Mutating a nanobody against a VapC family toxin

Target sequence: MADIINLTNYHPEHSDRILVDTNVWFWFTYASANEIHTDDKPSRYQIEKYPEFIGKVLDVGANLYHSPLNLAELAHLVERTEYKIYSSEHDVSRKAFRNIGECRERVVREVNKAWKSINDVSECIAHDLSPKSTELGLKLFSESTLDIYDSLYVTIAKEYKTNLILTDDTDFQSVDELSVLTARNH

Starting nanobody: DVQLVESGGGLVQAGGSLRLSCAASGFFDEIAIAYWGRQAPGKGREWVSGILLSGQMKAYASSVKGRFTISRDNAKNTLYLQMNNLKPEDTALYYCVKLVKDKKDGSESDDDYKYWGQGTQVTVSS

Predicted starting complex, target first:
């Protein structure tokens, strides 16, 4: 089981190496800049506590990290959110939504803005999806309640000694030798 | 080189307002984030509020949320902090900070990649 640390009880240290979950990146970037009127609307604490904590991390000079896996999930989250907003007033499939020019241009623009912001405040973990790292990720997937993307993400974090993960997802609590920084009160 | 000059501090009674300014001599377009910090006498440094230069994110410390508003005027290359409903515990030296985008070289020494102003004193009387 992971060590669970509530953000209100944690003071970042200069030596901290913090890997940030995609949902936290989504709240920090896209969701803070846009009005969301769908069931994807974040809770107030999610858009307040995580940006506050990231600010404190940057102030003490600690390291925030992202990975290329974050881009794939971020793009999915942005597109899904934009689709739900559009489809609340239009009868359209998700596939058809991708072919509406102005909607596509907006999704691309929002993903690029969010990704730039992530790169502006964090470093990319250099990693290869090797056969060995994939095997370790699959093993973690079988031993935890993480999905496969999060299992690969945690595998990378442990390899680069970024075992301090900023996330609101309680499934990360099922992982041994992990410290979870969360604003959730579970 | 970038130089940061804070202004707008002073003495104010509790419940009052002040607006701080941070004028920069260089362009902010290479900066990932600019923020306000404060340091009360005999206490450690406290992060107050930050903004990405693109304006995409604004964040606030819990102690100031709802009372302080950060903003930026790109034309004047100036960062602002509007402080309302001031309390005695807001008394501090307020300073602005610019972070350089390339953090790989600065991860071991923040001072190499941070630019600091001299600060402006805010004193809130009860």
């Amino acid at each position: 089981m992971a060590d669970i640390i509530n953000l209100t009880n944690y003071h970042p240290e200069h030596s901290d190496r913090i890997l940030v979950d995609t949902n936290v990146w989504f709240w920090f970037t896209y969701a803070s800049a846009n009005e969301i009127h769908t069931d994807d609307k974040p809770s107030r604490y999610q858009i307040e506590k995580y940006p506050e904590f990231i600010g404190k991390v940057l102030d003490v000079g600690a390291n925030l990290y992202h990975s290329p896996l974050n881009l794939a999930e971020l793009a999915h989250l942005v597109e899904r959110t934009e689709y739900k907003i559009y489809s609340s007033e239009h009868d359209v499939s998700r596939k058809a939504f991708r072919n509406i020019g102005e909607c596509r241009e907006r999704v691309v623009r929002e993903v690029n803005k969010a990704w730039k912001s992530i790169n502006d405040v964090s470093e990319c973990i250099a990693h290869d999806l090797s056969p060995k790292s994939t095997e370790l990720g699959l093993k973690l997937f079988s031993e935890s309640t993480l999905d496969i993307y999060d299992s690969l993400y945690v595998t990378i974090a442990k390899e680069y000694k970024t075992n301090l993960i900023l996330t609101d997802d309680t499934d990360f609590q099922s992982v041994d030798e992990l410290s979870v920084l969360t604003a959730r009160n579970h | 080189d970038v130089q940061l000059v804070e202004s707008g501090g002073g003495l104010v009674q509790a419940g009052g307002s002040l607006r701080l300014s941070c004028a920069a001599s260089g362009f902010f377009d290479e900066i990932a984030i600019a923020y306000w910090g404060r340091q009360a006498p005999g206490k450690g440094r406290e992060w107050v509020s930050g903004i990405l230069l693109s304006g995409q994110m604004k964040a606030y410390a819990s102690s100031v949320k709802g009372r302080f508003t950060i903003s930026r005027d790109n034309a004047k290359n100036t960062l602002y902090l509007q402080m309302n409903n001031l309390k005695p515990e807001d008394t501090a030296l307020y300073y602005c900070v610019k972070l350089v985008k390339d953090k790989k070289d600065g991860s071991e020494s923040d001072d190499d990649y941070k630019y600091w102003g001299q600060g402006t004193q805010v004193t809130v009387s009860s």

The target is a VapC family toxin from a type II toxin-antitoxin system of Alteromonadales. The site is mostly helical, spanning target Phe28 to Ala33, Glu48 to Val60 and Lys113 to Val121, with strand and loop residues alongside. Initially, binder Tyr35 and Arg45 hold target Asp59, while binder Ala32 and Lys101 rest against target Asp120.

Nothing here is measured: all structures and effects on binding are computed. Numbering runs sequentially along each chain, without an antibody scheme. Every step mutates the running best, which begins as the starting nanobody.

Step 1 makes L99Y in CDR3, and predicted affinity shows no departure from the running best. Leucine only grazes target Leu58, whereas tyrosine packs against it, but the added contact brings no evident benefit. The starting design stays.

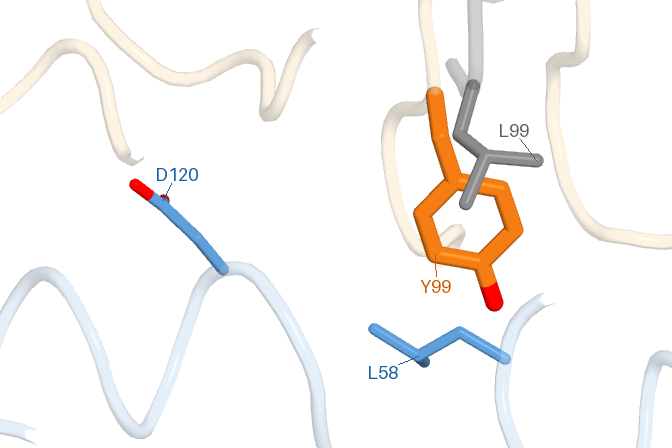
L99Y beside target Leu58 and Asp120, with the old side chain gray, the new one orange and target residues blue. Each close-up shows one of several predicted models, with close polar atoms joined by dashes; a bond that most other predictions lack is treated as absent in the text.

Step 2 combines M57A in CDR2 with L99Y, D110S and D112P in CDR3. This variant wins on predicted affinity by a wide margin, and all four mutations carry forward. Binder Met57 lay against target Phe28; alanine meets target Thr29 and Ser32 instead. Binder Leu52 also reaches target Thr29, and binder Ser54 hydrogen-bonds to target Ser117, suggesting that a smaller residue lets CDR2 settle closer. Tyr99 again meets target Leu58, while binder positions 110 and 112 contribute little contact but shed two negative charges. The credit cannot be divided.

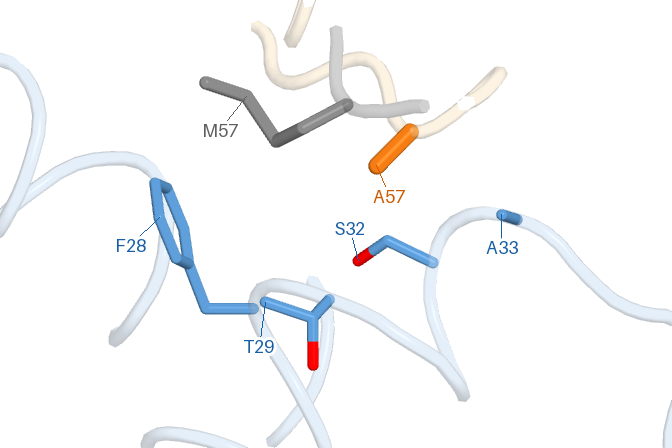
M57A with target Phe28, Thr29, Ser32 and Ala33.

Step 3 introduces A32G and Y35L in CDR1 with K58Q and A59V in CDR2, sharply decreasing predicted affinity. No reliable bound arrangement emerges. Leucine cannot supply binder Tyr35's hydrogen bond to target Asp59, a possible cause, though no mutation is isolated. The set is dropped.

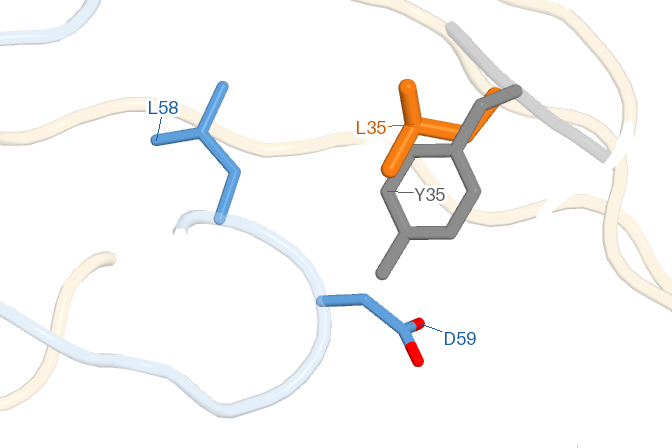
Y35L with target Leu58 and Asp59.

Step 4 makes Y99N, and expected affinity sinks far below the running best. Asparagine scarcely reaches target Leu58, and binder Leu52 and Ala57 lose contacts too. A short polar side chain probably covers this hydrophobic spot poorly. Tyr99 stays.

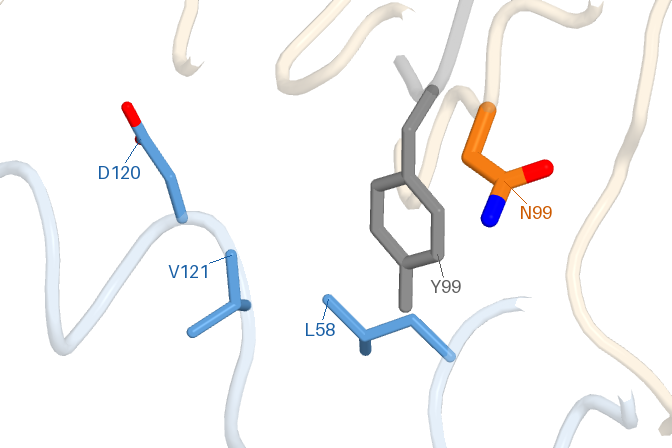
Y99N with target Leu58, Asp120 and Val121.

Step 5 builds A32N, S54Q, A59V and Y99V into the running best, giving a weaker predicted binder. Binder Asn32 gains a hydrogen bond to target Asp120, and Val59 keeps alanine's contact with target Pro51. However, Gln54 gives up the bond to target Ser117, and Val99 falls short of target Leu58. These losses may outweigh the gain, and nothing is kept.

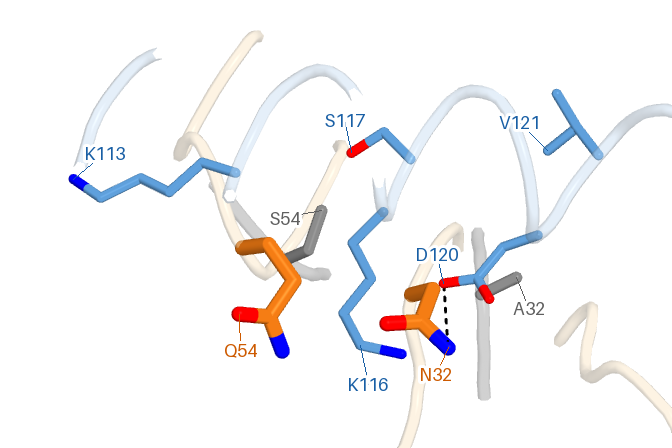
A32N and S54Q with target Lys113, Lys116, Ser117, Asp120 and Val121.

Step 6 makes A32G alone, a large predicted improvement over the running best. Alanine pressed against target Asp120; glycine hydrogen-bonds to it through the backbone. Elsewhere, binder Ile33 gains target Val121, Ala61 meets target Glu52, and Tyr95 bonds to target Asp59. Removing the methyl group plausibly lets the backbone approach more closely. Gly32 carries forward, showing that a rejected set, as in step 3, can hide a useful mutation.

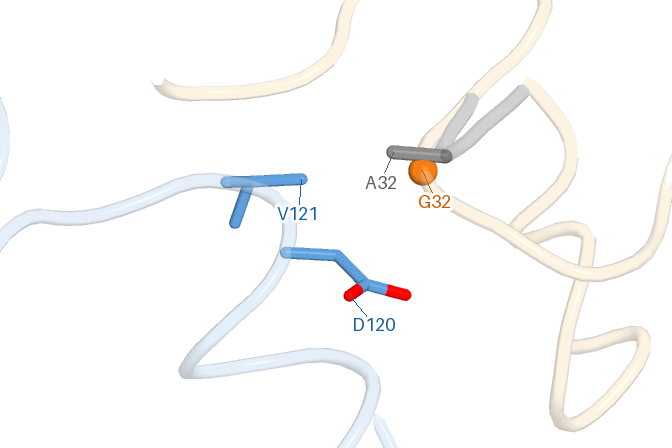
A32G with target Asp120 and Val121.

Step 7 combines G32R, S54D, K103Q and K114V, and loses heavily on predicted affinity. The complex cannot be modelled with confidence. Previously, binder Gly32 bonded to target Asp120, and Lys103 and Lys114 of CDR3 bonded to the target backbone. Arginine may crowd the close approach at position 32, though the cause is unresolved. All four are discarded.

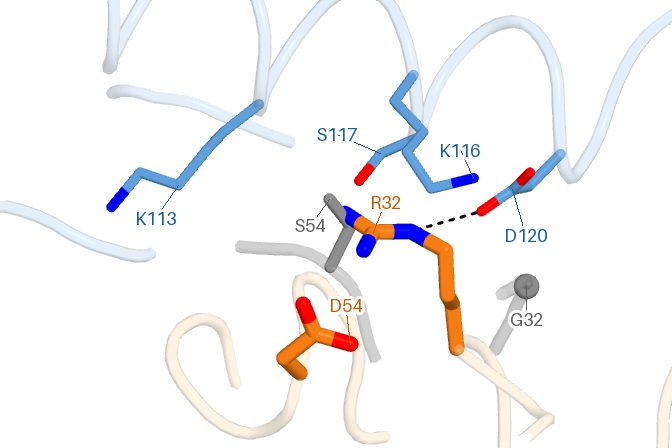
G32R and S54D with target Lys113, Lys116, Ser117 and Asp120.

Step 8 introduces E30R, S54G, Y99R and K101T, greatly decreasing predicted affinity. Binder Lys101 bonded to target Asn63 and the Asp120 backbone, and lay along target Val121 to Glu123. Threonine keeps none of this, probably for lack of reach. Arg99 bonds to the backbone of target Leu58 but loses target Val121, while binder positions 30 and 54 have little contact before or after. The running best stands.

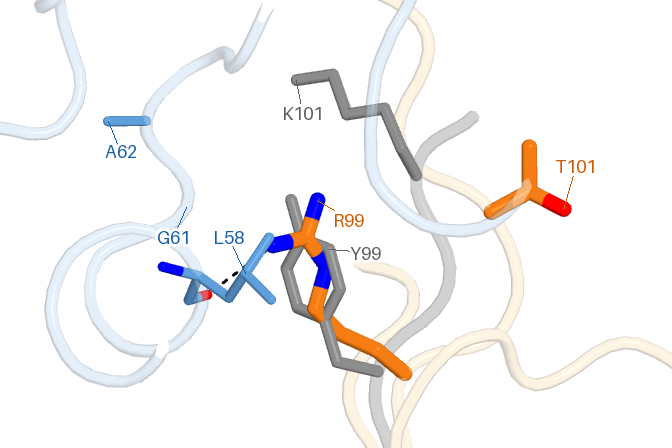
K101T and Y99R with target Leu58, Gly61 and Ala62, the old binder laid onto the new pose.

Step 9 makes A57T, K101R, K103R and K114N, and expected affinity falls below the running best. Binder Thr57 adds a bond to the backbone of target Thr29, and Arg101 trades the bond to target Asn63 for a salt bridge with target Glu123. Arg103 and Asn114 lose the lysines' bonds to the target backbone. This mixed exchange singles out no cause, and the set is dropped.

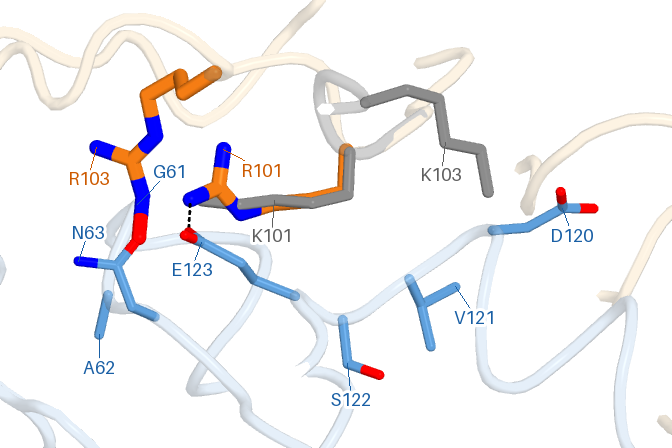
K101R and K103R with target Gly61 to Asn63 and Asp120 to Glu123.

Step 10 builds L52R, S54D, K58R and A59F into CDR2, giving a weaker predicted binder. Binder Leu52 packed against target Phe28, Thr29 and Ser117; arginine hydrogen-bonds to them instead. Asp54 also bonds to target Ser117, Phe59 broadens its contacts, and Arg58 makes none. Yet binder Ile33 and Ala57 lose packing. Burying charge and adding bulk may cost more than the new bonds repay. Nothing carries forward.

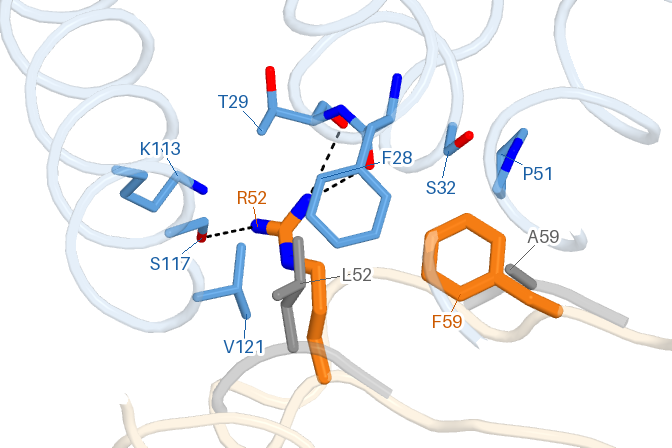
L52R and A59F with target Phe28, Thr29, Ser32, Pro51, Lys113, Ser117 and Val121.

Step 11 makes K114N alone, with no predicted departure from the running best. The lysine's hydrogen bonds to the backbone of target Leu58 and Asp59 disappear, so they seem dispensable, perhaps because water can replace them. Lys114 stays.

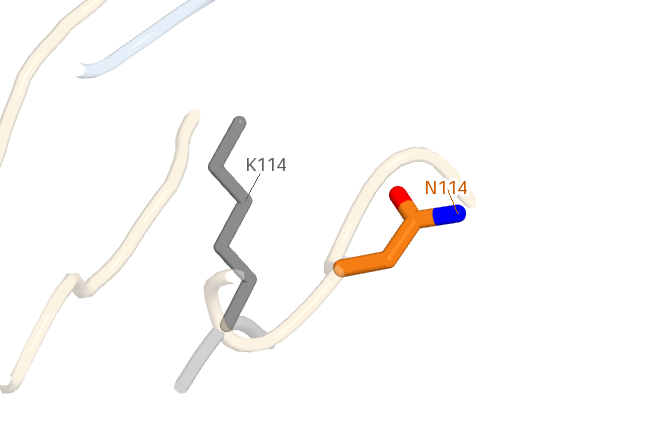
K114N, with the old binder laid onto the new pose and no target residue near enough to draw.

Step 12 combines G32E, Y35F, K58T and K114E, and loses badly on predicted affinity. No dependable complex is found. Glutamate replaces the glycine that bonded to target Asp120, inviting crowding and charge repulsion, while phenylalanine lacks the hydroxyl that held target Asp59. Either could contribute, and the set is rejected.

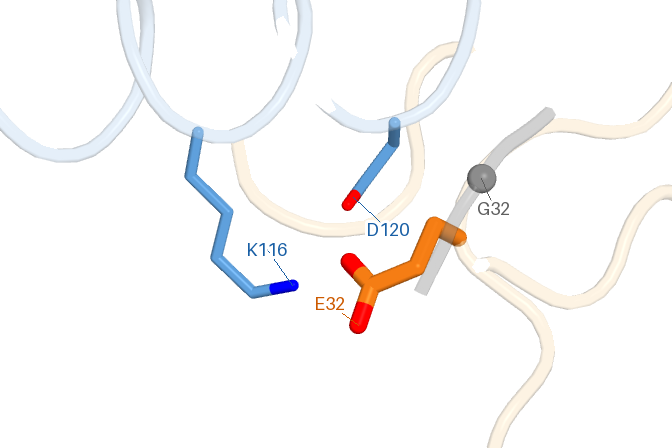
G32E with target Lys116 and Asp120, the variant laid onto the earlier design's pose.

Step 13 introduces D29F, I31E, G55T and K101R, increasing predicted affinity. All four carry forward. Binder Ile31 only brushed target Lys116; glutamate forms a salt bridge with it, despite lying near the like-charged target Asp120. Thr55 reaches target Thr29 and Lys113, where glycine made no contact. Arg101 bridges to target Glu123 and this time keeps the bond to target Asn63. Phe29, like the aspartate before it, stays off the interface. Complementary charges plausibly help, but the gain belongs to the group.

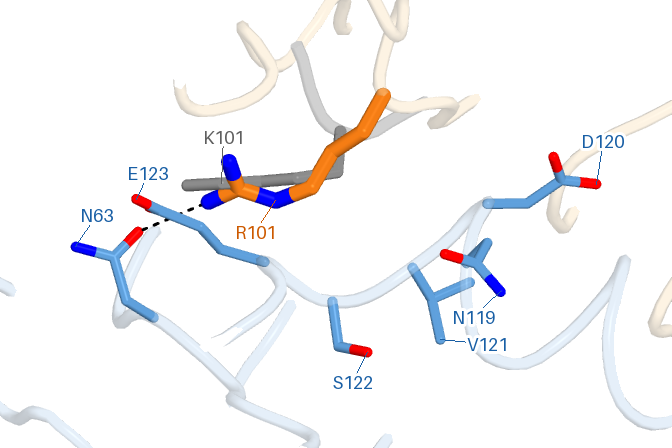
K101R with target Asn63 and Asn119 to Glu123.

Step 14 makes I33A, L52F, Y99H and S107Y, and expected affinity sinks below the running best. Binder Ile33 and Tyr99 both covered target Leu58 and Val121. Alanine now merely grazes that leucine, and histidine loses the valine. Phe52 retains only target Phe28, and Tyr107 makes no lasting contact. Thinner hydrophobic packing is a likely explanation, and the set is dropped.

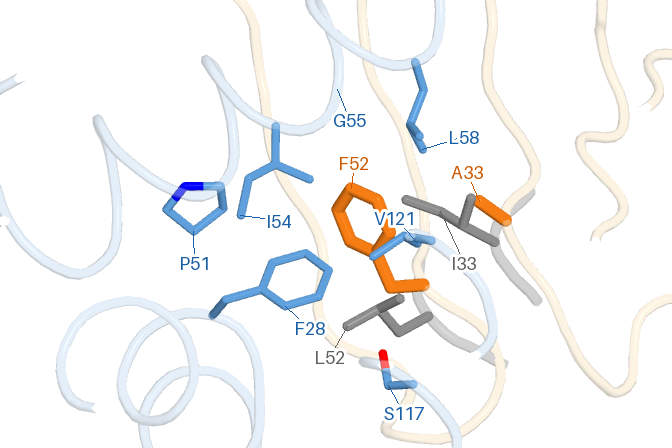
L52F and I33A with target Phe28, Pro51, Ile54, Gly55, Leu58, Ser117 and Val121.

Step 15 builds in Y35F, S54G, Y99W and K114V, giving a weaker predicted binder. Trp99 preserves tyrosine's contacts, but Phe35 cannot hydrogen-bond to target Asp59, Gly54 leaves target Lys116, and Val114 makes no contact. Since binder Lys114's bonds appear dispensable, the missing hydroxyl is a reasonable suspect, though not tested alone. Nothing is kept.

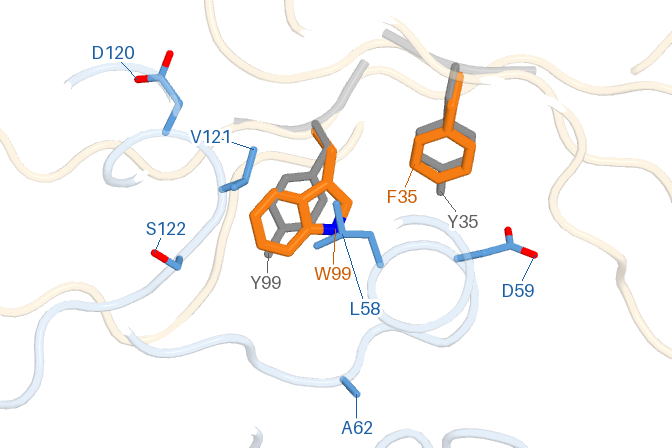
Y99W and Y35F with target Leu58, Asp59, Ala62, Asp120, Val121 and Ser122.

Step 16 combines I33Y, K58P, K103R and K114N, with no departure from the running best in predicted affinity. Binder Tyr33 covers target Leu58 and Val121 as isoleucine did, and Pro58 remains peripheral. Arg103 gains bonds to the backbone of target Asn119 and Ser122, while Asn114 loses the lysine's bonds. The running best is unchanged.

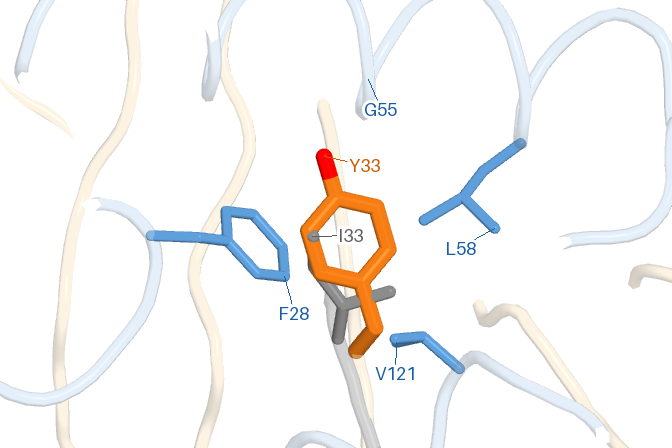
I33Y with target Phe28, Gly55, Leu58 and Val121.

The best design overall comes from step 13 and is predicted to bind far better than the start. It carries D29F, I31E, A32G, G55T, M57A, L99Y, K101R, D110S and D112P.

Final sequence: DVQLVESGGGLVQAGGSLRLSCAASGFFFEEGIAYWGRQAPGKGREWVSGILLSTQAKAYASSVKGRFTISRDNAKNTLYLQMNNLKPEDTALYYCVKYVRDKKDGSESSDPYKYWGQGTQVTVSS

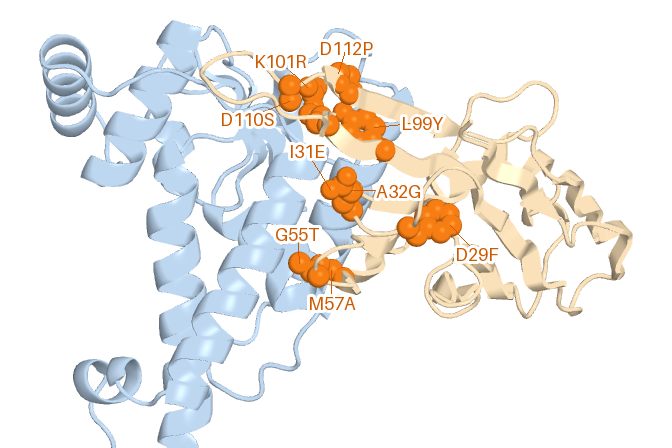
The final complex, with the target pale blue, the binder pale orange and side chains that differ from the start as orange spheres.

Against this target, the predictions favor glycine at binder position 32, with its backbone against target Asp120, and substantial hydrophobic side chains at positions 33 and 99 over target Leu58 and Val121. These preferences have single-mutation support at 32 and 99. With less certainty, they favor keeping binder Tyr35, Arg45 and Tyr95 around target Asp59, and Leu52 with a small residue at 57 near target Thr29. A long basic side chain at binder position 101 suits target Asn63 and Glu123, and glutamate at 31 pairs with target Lys116. Binder position 114 tolerates asparagine. The changes to avoid are a short polar residue at 99 and, on evidence from combined mutations, large charged residues at 32, shortening of 33 or 101, and loss of the Tyr35 hydroxyl.